Side-chain substitutions in a minibinder against a leucine-rich repeat protein

The starting design is an 85-residue minibinder that lays its first strand and second helix against a leucine-rich repeat domain-containing protein from Aphanizomenonaceae. All structures and binding outcomes described here are computer predictions rather than measurements.

Target sequence: MKLSVVATTIFTLTLGFYTPKVTAAPIKTPKTFTEWCQQKASLPQETRRTVEALLNVAETQNCSQANQTLTNLTFLDLGGNKISDIKPLSNLTKLTTLYLG

Starting design: EEIDIYLRFYKEENEYFFLIKNSIRSKDDEYVFEEVAPLNSESLEELKREFKEIIKKSKDKERLRKIFESILEMLEERLKKKKAA

Folding the sequences together gives this model.
């Protein structure tokens, strides 16, 4: 994965027409559900759907609180959410049973 | 076409296993695939082959492909942690 491709392109073009839009530090691959959740708005729709389903399971919109709840789960039922991207689940290492239905 | 996927990880006698059950149901047909296997490189390669065959039979191929790729990534990550421990 080339980390700087988007930033380099924007930097080159922006020098001519500077706007003070945030030039964010490169977004690192999320490692915890909190990190997936905090960048939810910038995720692809398929990935965002999974994060939103997980927030519903945790019964909260607070990313940190959801992470705490989810990391203690051994069973997770995501049926009925048309899930196709389970990368946000990758750090839920206590999970032993997963239903994607 | 309705797709149900059930995945379980467990440890027995100091060995890690996975169980996966896939059912693909349409109006007139149901296809079920179920496998229990030890978590190792050989089992994962076999599972990749089985996933490709299941995708061929499905009408919602793109959704299944993405799900199966994600499942394989999860299993591979668990296998890496098993080897590191």
């Amino acid at each position: 994965m080339k980390l700087s491709v988007v930033a380099t392109t924007i930097f080159t073009l922006t020098l001519g027409f500077y706007t003070p839009k945030v030039t964010a530090a490169p977004i690192k691959t999320p490692k915890t559900f909190t990190e997936w959740c905090q960048q939810k708005a910038s995720l692809p729709q398929e990935t965002r759907r999974t994060v939103e389903a997980l927030l519903n399971v945790a019964e909260t919109q607070n990313c940190s609180q959801a992470n705490q709840t989810l990391t203690n789960l051994t069973f997770l039922d995501l049926g009925g959410n048309k899930i196709s991207d389970i990368k946000p689940l990758s750090n839920l290492t206590k999970l032993t049973t997963l239903y994607l239905g | 076409e309705e797709i149900d996927i059930y995945l379980r990880f467990y440890k027995e006698e100091n060995e890690y296993f996975f169980l996966i059950k896939n059912s693909i149901r349409s109006k007139d047909d149901e296809y079920v695939f179920e496998e229990v296997a030890p978590l190792n490189s050989e089992s994962l390669e076999e599972l990749k082959r089985e996933f490709k065959e299941i995708i061929k039979k499905s009408k919602d191929k793109e959704r299944l492909r993405k799900i199966f790729e994600s499942i394989l990534e999860m299993l591979e990550e668990r296998l890496k942690k098993k080897k590191a421990a």

Binder I5, L7 and F9 pair through backbone hydrogen bonds with target L100, L98 and T96, extending the target's sheet. On the helix, binder R63, I67 and S70 meet the target loop from K82 to I86, while K66 forms a salt bridge with target E46. This design is the initial lead, and each substitution is made in the lead of the moment.

The first candidate carries I67L, and predicted affinity increases. Both helix side chains pack against target I83 and S84, but the leucine version adds a backbone hydrogen bond to S84, and binder I71 now rests on target I86. Leucine branches farther from the backbone and generally suits helices better, which may help it settle against this loop. This design becomes the current lead.

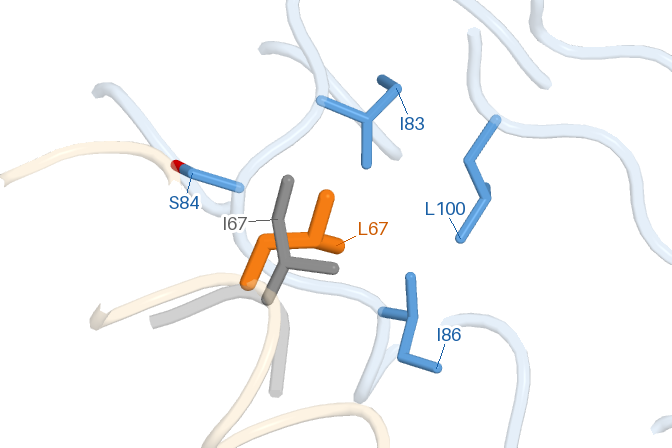
I67L beside target I83, S84, I86 and L100, with the old side chain gray, the new one orange and target residues blue. Here and below, any dashes link polar atoms that lie close in one sampled model; some don't hold up in repeat predictions, and the text doesn't count them.

R8N is predicted to be tolerated, with essentially no change. The strand arginine only grazes target T96 and T97, whereas asparagine hydrogen-bonds to both. Such bonds may merely replace bonds to water, and the lead keeps R8.

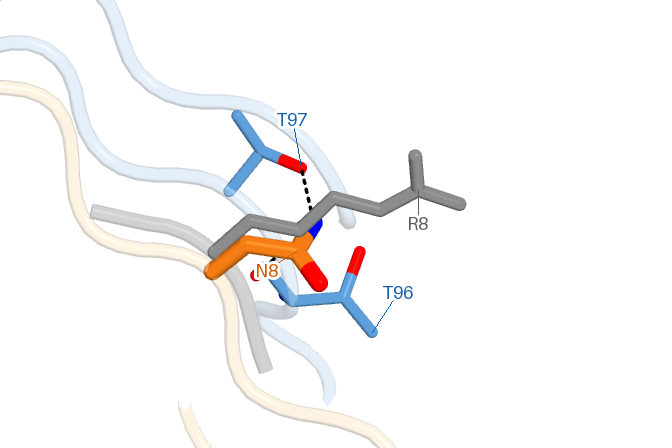
R8N with target T96 and T97.

With E30V, L67I and K83E together, predicted affinity is lower, so none is kept. Binder positions 30 and 83 make no lasting target contact before or after. Isoleucine 67 retains the backbone bond to target S84 but loses its packing on target I83, making it the likeliest, though unproven, cause.

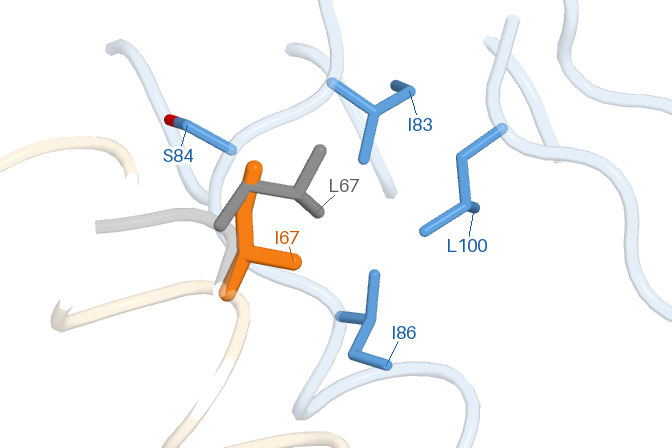
L67I with target I83, S84, I86 and L100.

I71S is computed to be unfavorable and is discarded. The helix isoleucine packs between target I86 and L100, while the small, polar serine scarcely reaches I86. Other helix residues gain contacts, but these apparently cannot replace nonpolar cover over this patch.

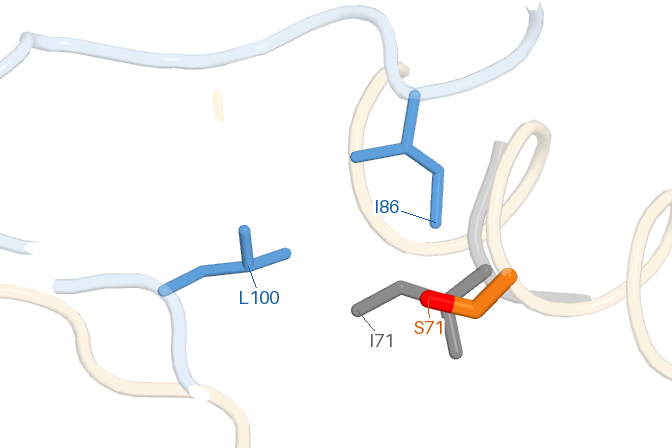
I71S with target I86 and L100.

Combining Y6A, R8E and L47F leaves predicted affinity about level, and the lead stands. Alanine gives up the tyrosine's packing on target T97 and Y99, glutamate now lies against T97, and binder position 47 stays off the interface. The ring at position 6 seems dispensable, unless another change compensates.

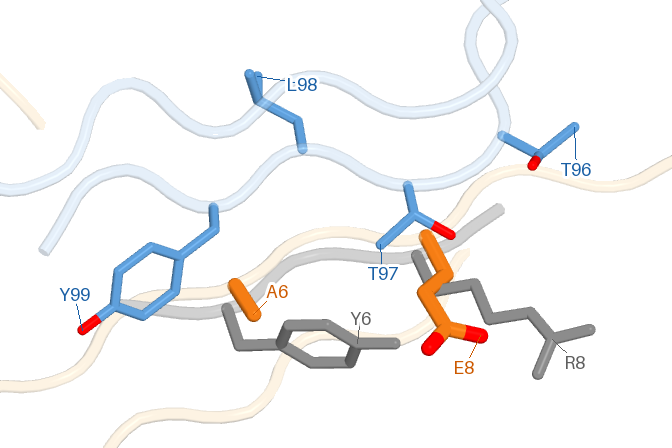
Y6A and R8E with target T96 through Y99.

Predicted affinity decreases with K66R, I71M and R78I, which are set aside. Arginine 66 preserves the salt bridge to target E46, and methionine still covers target I86 and L100. Isoleucine 78 loses only the arginine's glancing contact with target L92 and L95. These contacts do not clearly explain the decline.

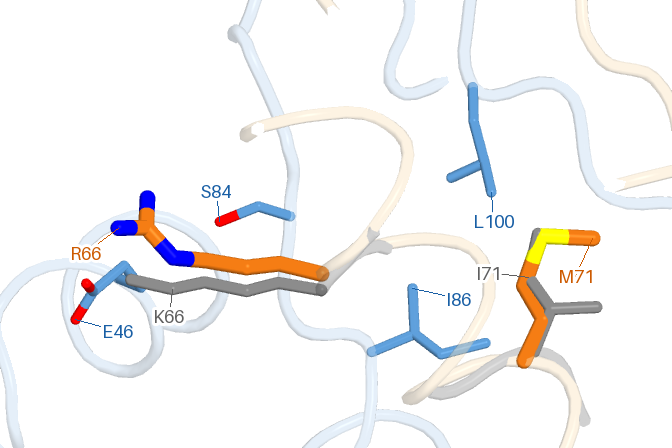
I71M and K66R with target E46, S84, I86 and L100.

The candidate bearing Y6H, F9H and R63N is predicted to be severely damaged and is dropped. No reliable bound arrangement emerges. In the lead, the two aromatic residues cover target T96, T97 and Y99, and R63 hydrogen-bonds to the backbone of target I83. Smaller polar replacements may weaken strand and helix at once, but their shares cannot be separated.

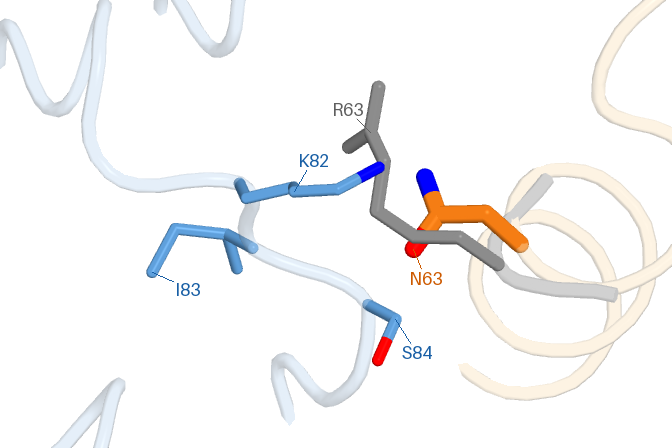
R63N with target K82, I83 and S84.

For D4N with S58A, predicted affinity is higher. Asparagine keeps the aspartate's hydrogen bond and packing with target Y99 and also touches target G101, while binder loop position 58 makes no steady contact. A neutral amide may sit more comfortably at the target strand's end, although neither substitution is tested alone. Both pass into the current lead.

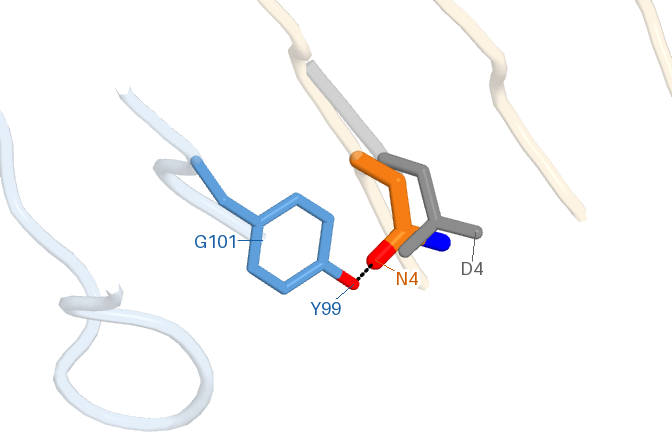
D4N with target Y99 and G101.

E73K with R78L sharply lowers predicted affinity, and the pair is rejected. Lysine loses the glutamate's faint contact with target K87 and could repel that positive residue. Leucine cannot supply the arginine's hydrogen bond to the backbone of target L95. The binder shifts, and its F9 and I71 lose their packing on target T96 and L100.

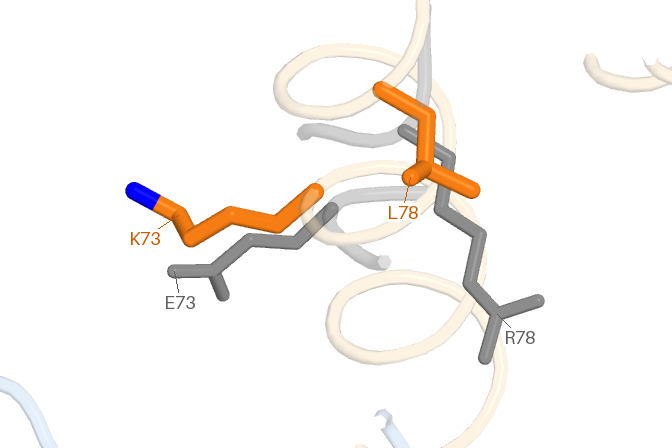
R78L and E73K, with the old binder laid onto the new pose and no target residue close enough to draw.

I5F with I71A is computed to be strongly unfavorable and goes no further. Phenylalanine keeps the backbone bond to target L100 and packs against it, while alanine gives up the isoleucine's contact with that same residue. The binder moves here too, suggesting that bulk on the strand does not make up for bulk removed from the helix.

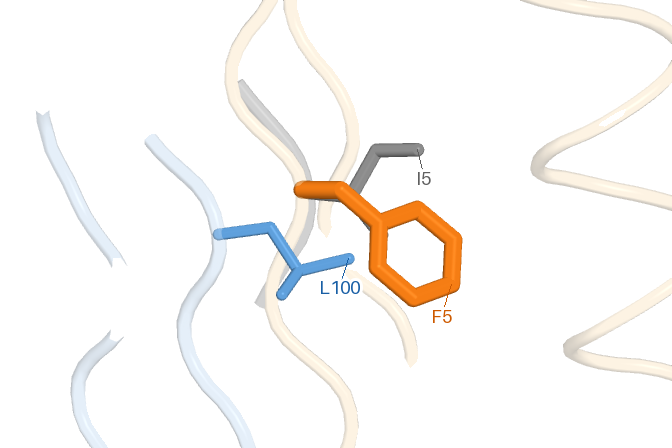
I5F with target L100, the old binder laid onto the new pose.

Introducing R8M and R63M lowers predicted affinity, leaving the lead unchanged. Position 8 remains marginal to the interface. Methionine 63 still touches target S84 but loses the packing on target K82 and the hydrogen bond to the I83 backbone. The arginine's hydrogen-bonding tip is probably what is missed.

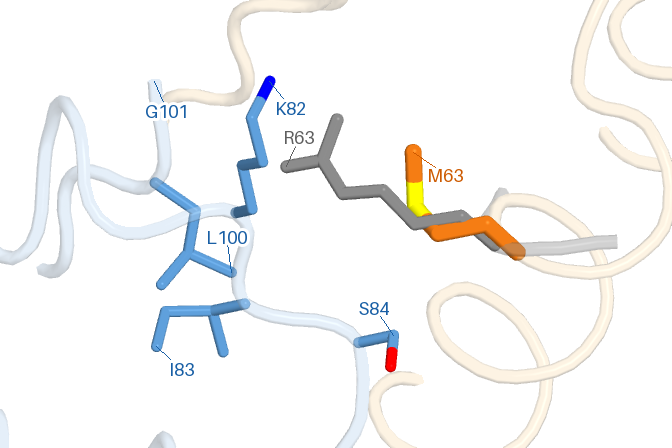
R63M with target K82, I83, S84, L100 and G101.

L7M with K66I is predicted to be damaging and is not retained. Methionine maintains the strand pairing with target L98 and adds side-chain packing there. Isoleucine rests on target D85 but forfeits the salt bridge to target E46, a plausibly poor exchange that sets a nonpolar group beside an acid.

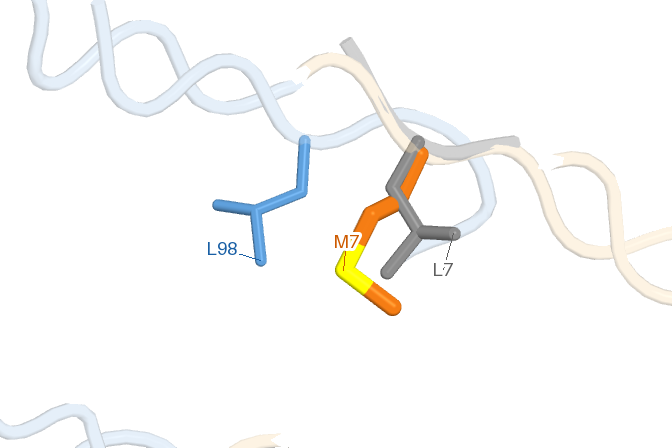
L7M with target L98.

With F9V alone, predicted affinity decreases, so phenylalanine stays. The backbone bond to target T96 survives, but the shorter valine no longer packs on that residue. Strand pairing here evidently benefits from a large covering side chain.

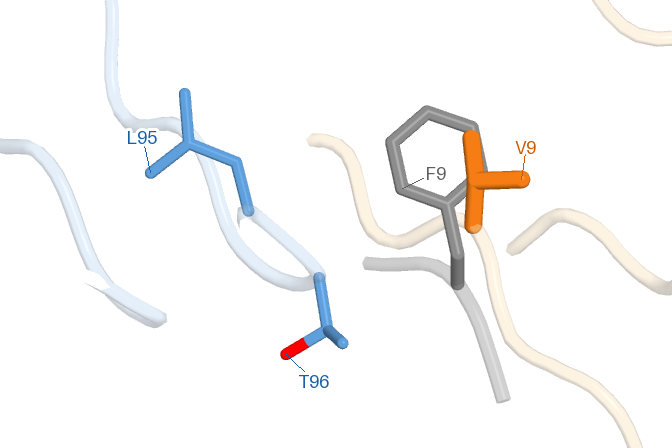
F9V with target L95 and T96.

The single reversion L67I gives much lower predicted affinity, and leucine is retained. Isoleucine keeps both the packing on target I83 and S84 and the backbone bond to S84, so that bond cannot by itself explain leucine's advantage. Binder I71 loses contact with target L100, hinting that side-chain shape at position 67 affects how the helix sits.

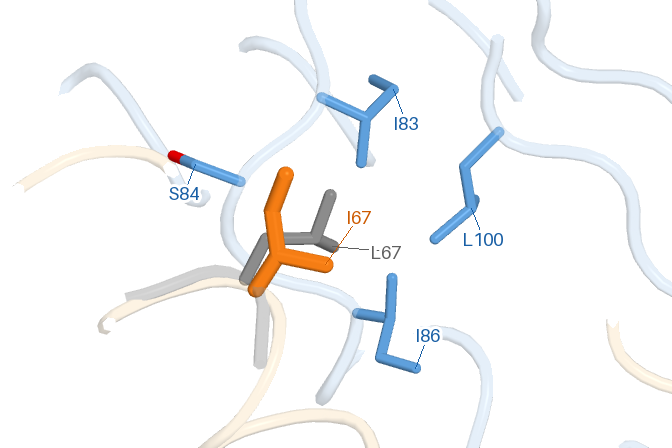
L67I with target I83, S84, I86 and L100.

The combination of L7M, R8F and E77D is computed to be unfavorable and is abandoned. Methionine adds packing on target L98 and phenylalanine on target T96 and T97, while binder position 77 remains out of contact. However, binder I71 trades target L100 for I86, and R78 loses its bond to target L95. The strand's gains may come at the helix's expense.

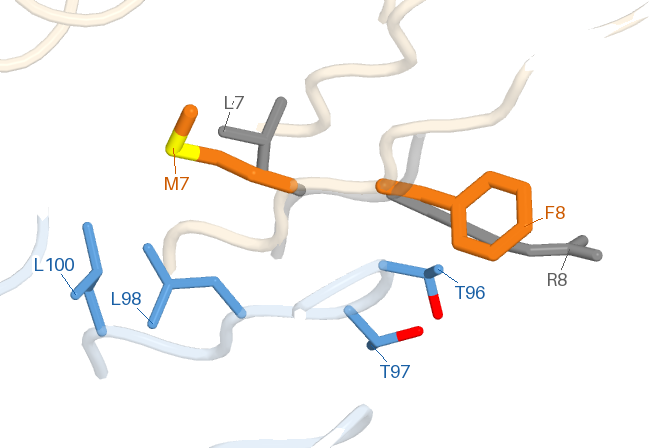
L7M and R8F with target T96, T97, L98 and L100.

Y6L, D29K and K59E together are predicted to be advantageous. Leucine packs on target Y99, whereas the tyrosine lay on T97, and binder N4 releases Y99. On the helix, S70 gains a hydrogen bond to target D85 and M74 packs on target L98. Binder positions 29 and 59 make no steady contact, yet their charge reversals could contribute indirectly. All three enter the current lead.

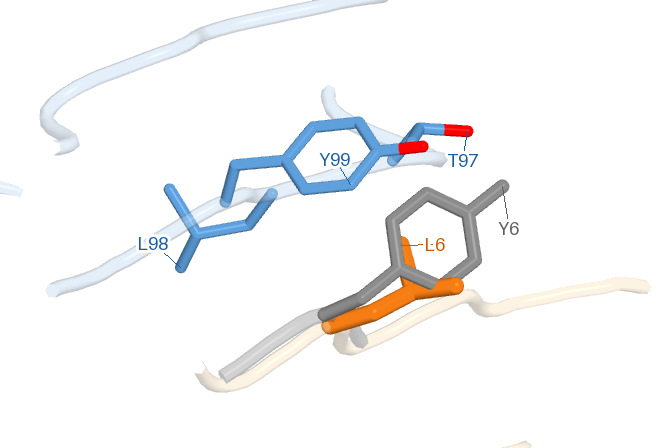
Y6L with target T97, L98 and Y99.

Predicted affinity falls steeply with I5L, R78L and K81L, and none is adopted. The binder docks differently, with position 5 pairing with target L98 instead of L100. Leucines 78 and 81 leave target L95 and T93 for the region around target K28. Losing two long polar side chains may release the helix end, though I5L could also disturb the strand register.

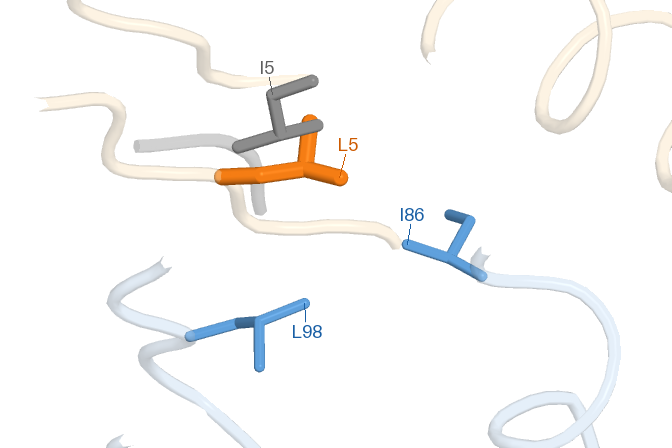
I5L with target I86 and L98, the old binder laid onto the new pose.

The best design overall carries D4N, Y6L, D29K, S58A, K59E and I67L. Its predicted affinity is much higher than that of the starting design, and its interface is modelled with confidence.

Final design: EEINILLRFYKEENEYFFLIKNSIRSKDKEYVFEEVAPLNSESLEELKREFKEIIKKAEDKERLRKLFESILEMLEERLKKKKAA

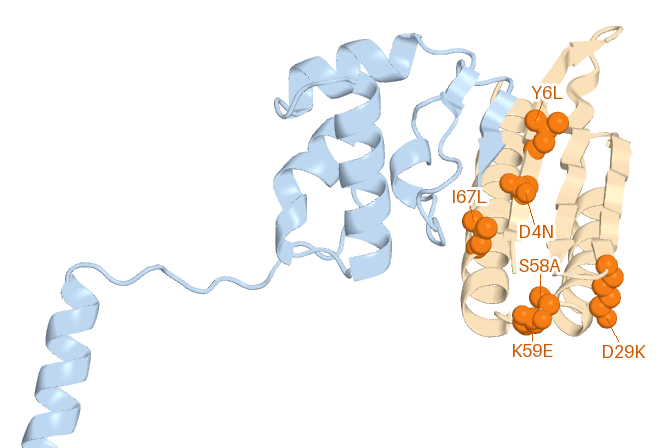
The final complex, with the target pale blue, the binder pale orange and side chains that differ from the start as orange spheres.

The predictions favor a binder that pairs positions 5, 7 and 9 with the target's exposed strand and lays a helix alongside it. Single substitutions give the firmest guidance: leucine over isoleucine at 67 against target I83 and S84, a substantial nonpolar side chain at 71 over target L100, and phenylalanine over valine at 9 on target T96. Binder positions 6 and 8 appear more permissive, with leucine and arginine in the best design.

Evidence from combined substitutions suggests keeping long, positive side chains around this core: R63 and R78 to donate hydrogen bonds to the target backbone at I83 and L95, and K66 to meet target E46. The predictions argue against making these positions nonpolar, shrinking positions 9 or 71, or adding strand contacts that disturb the seating of the helix.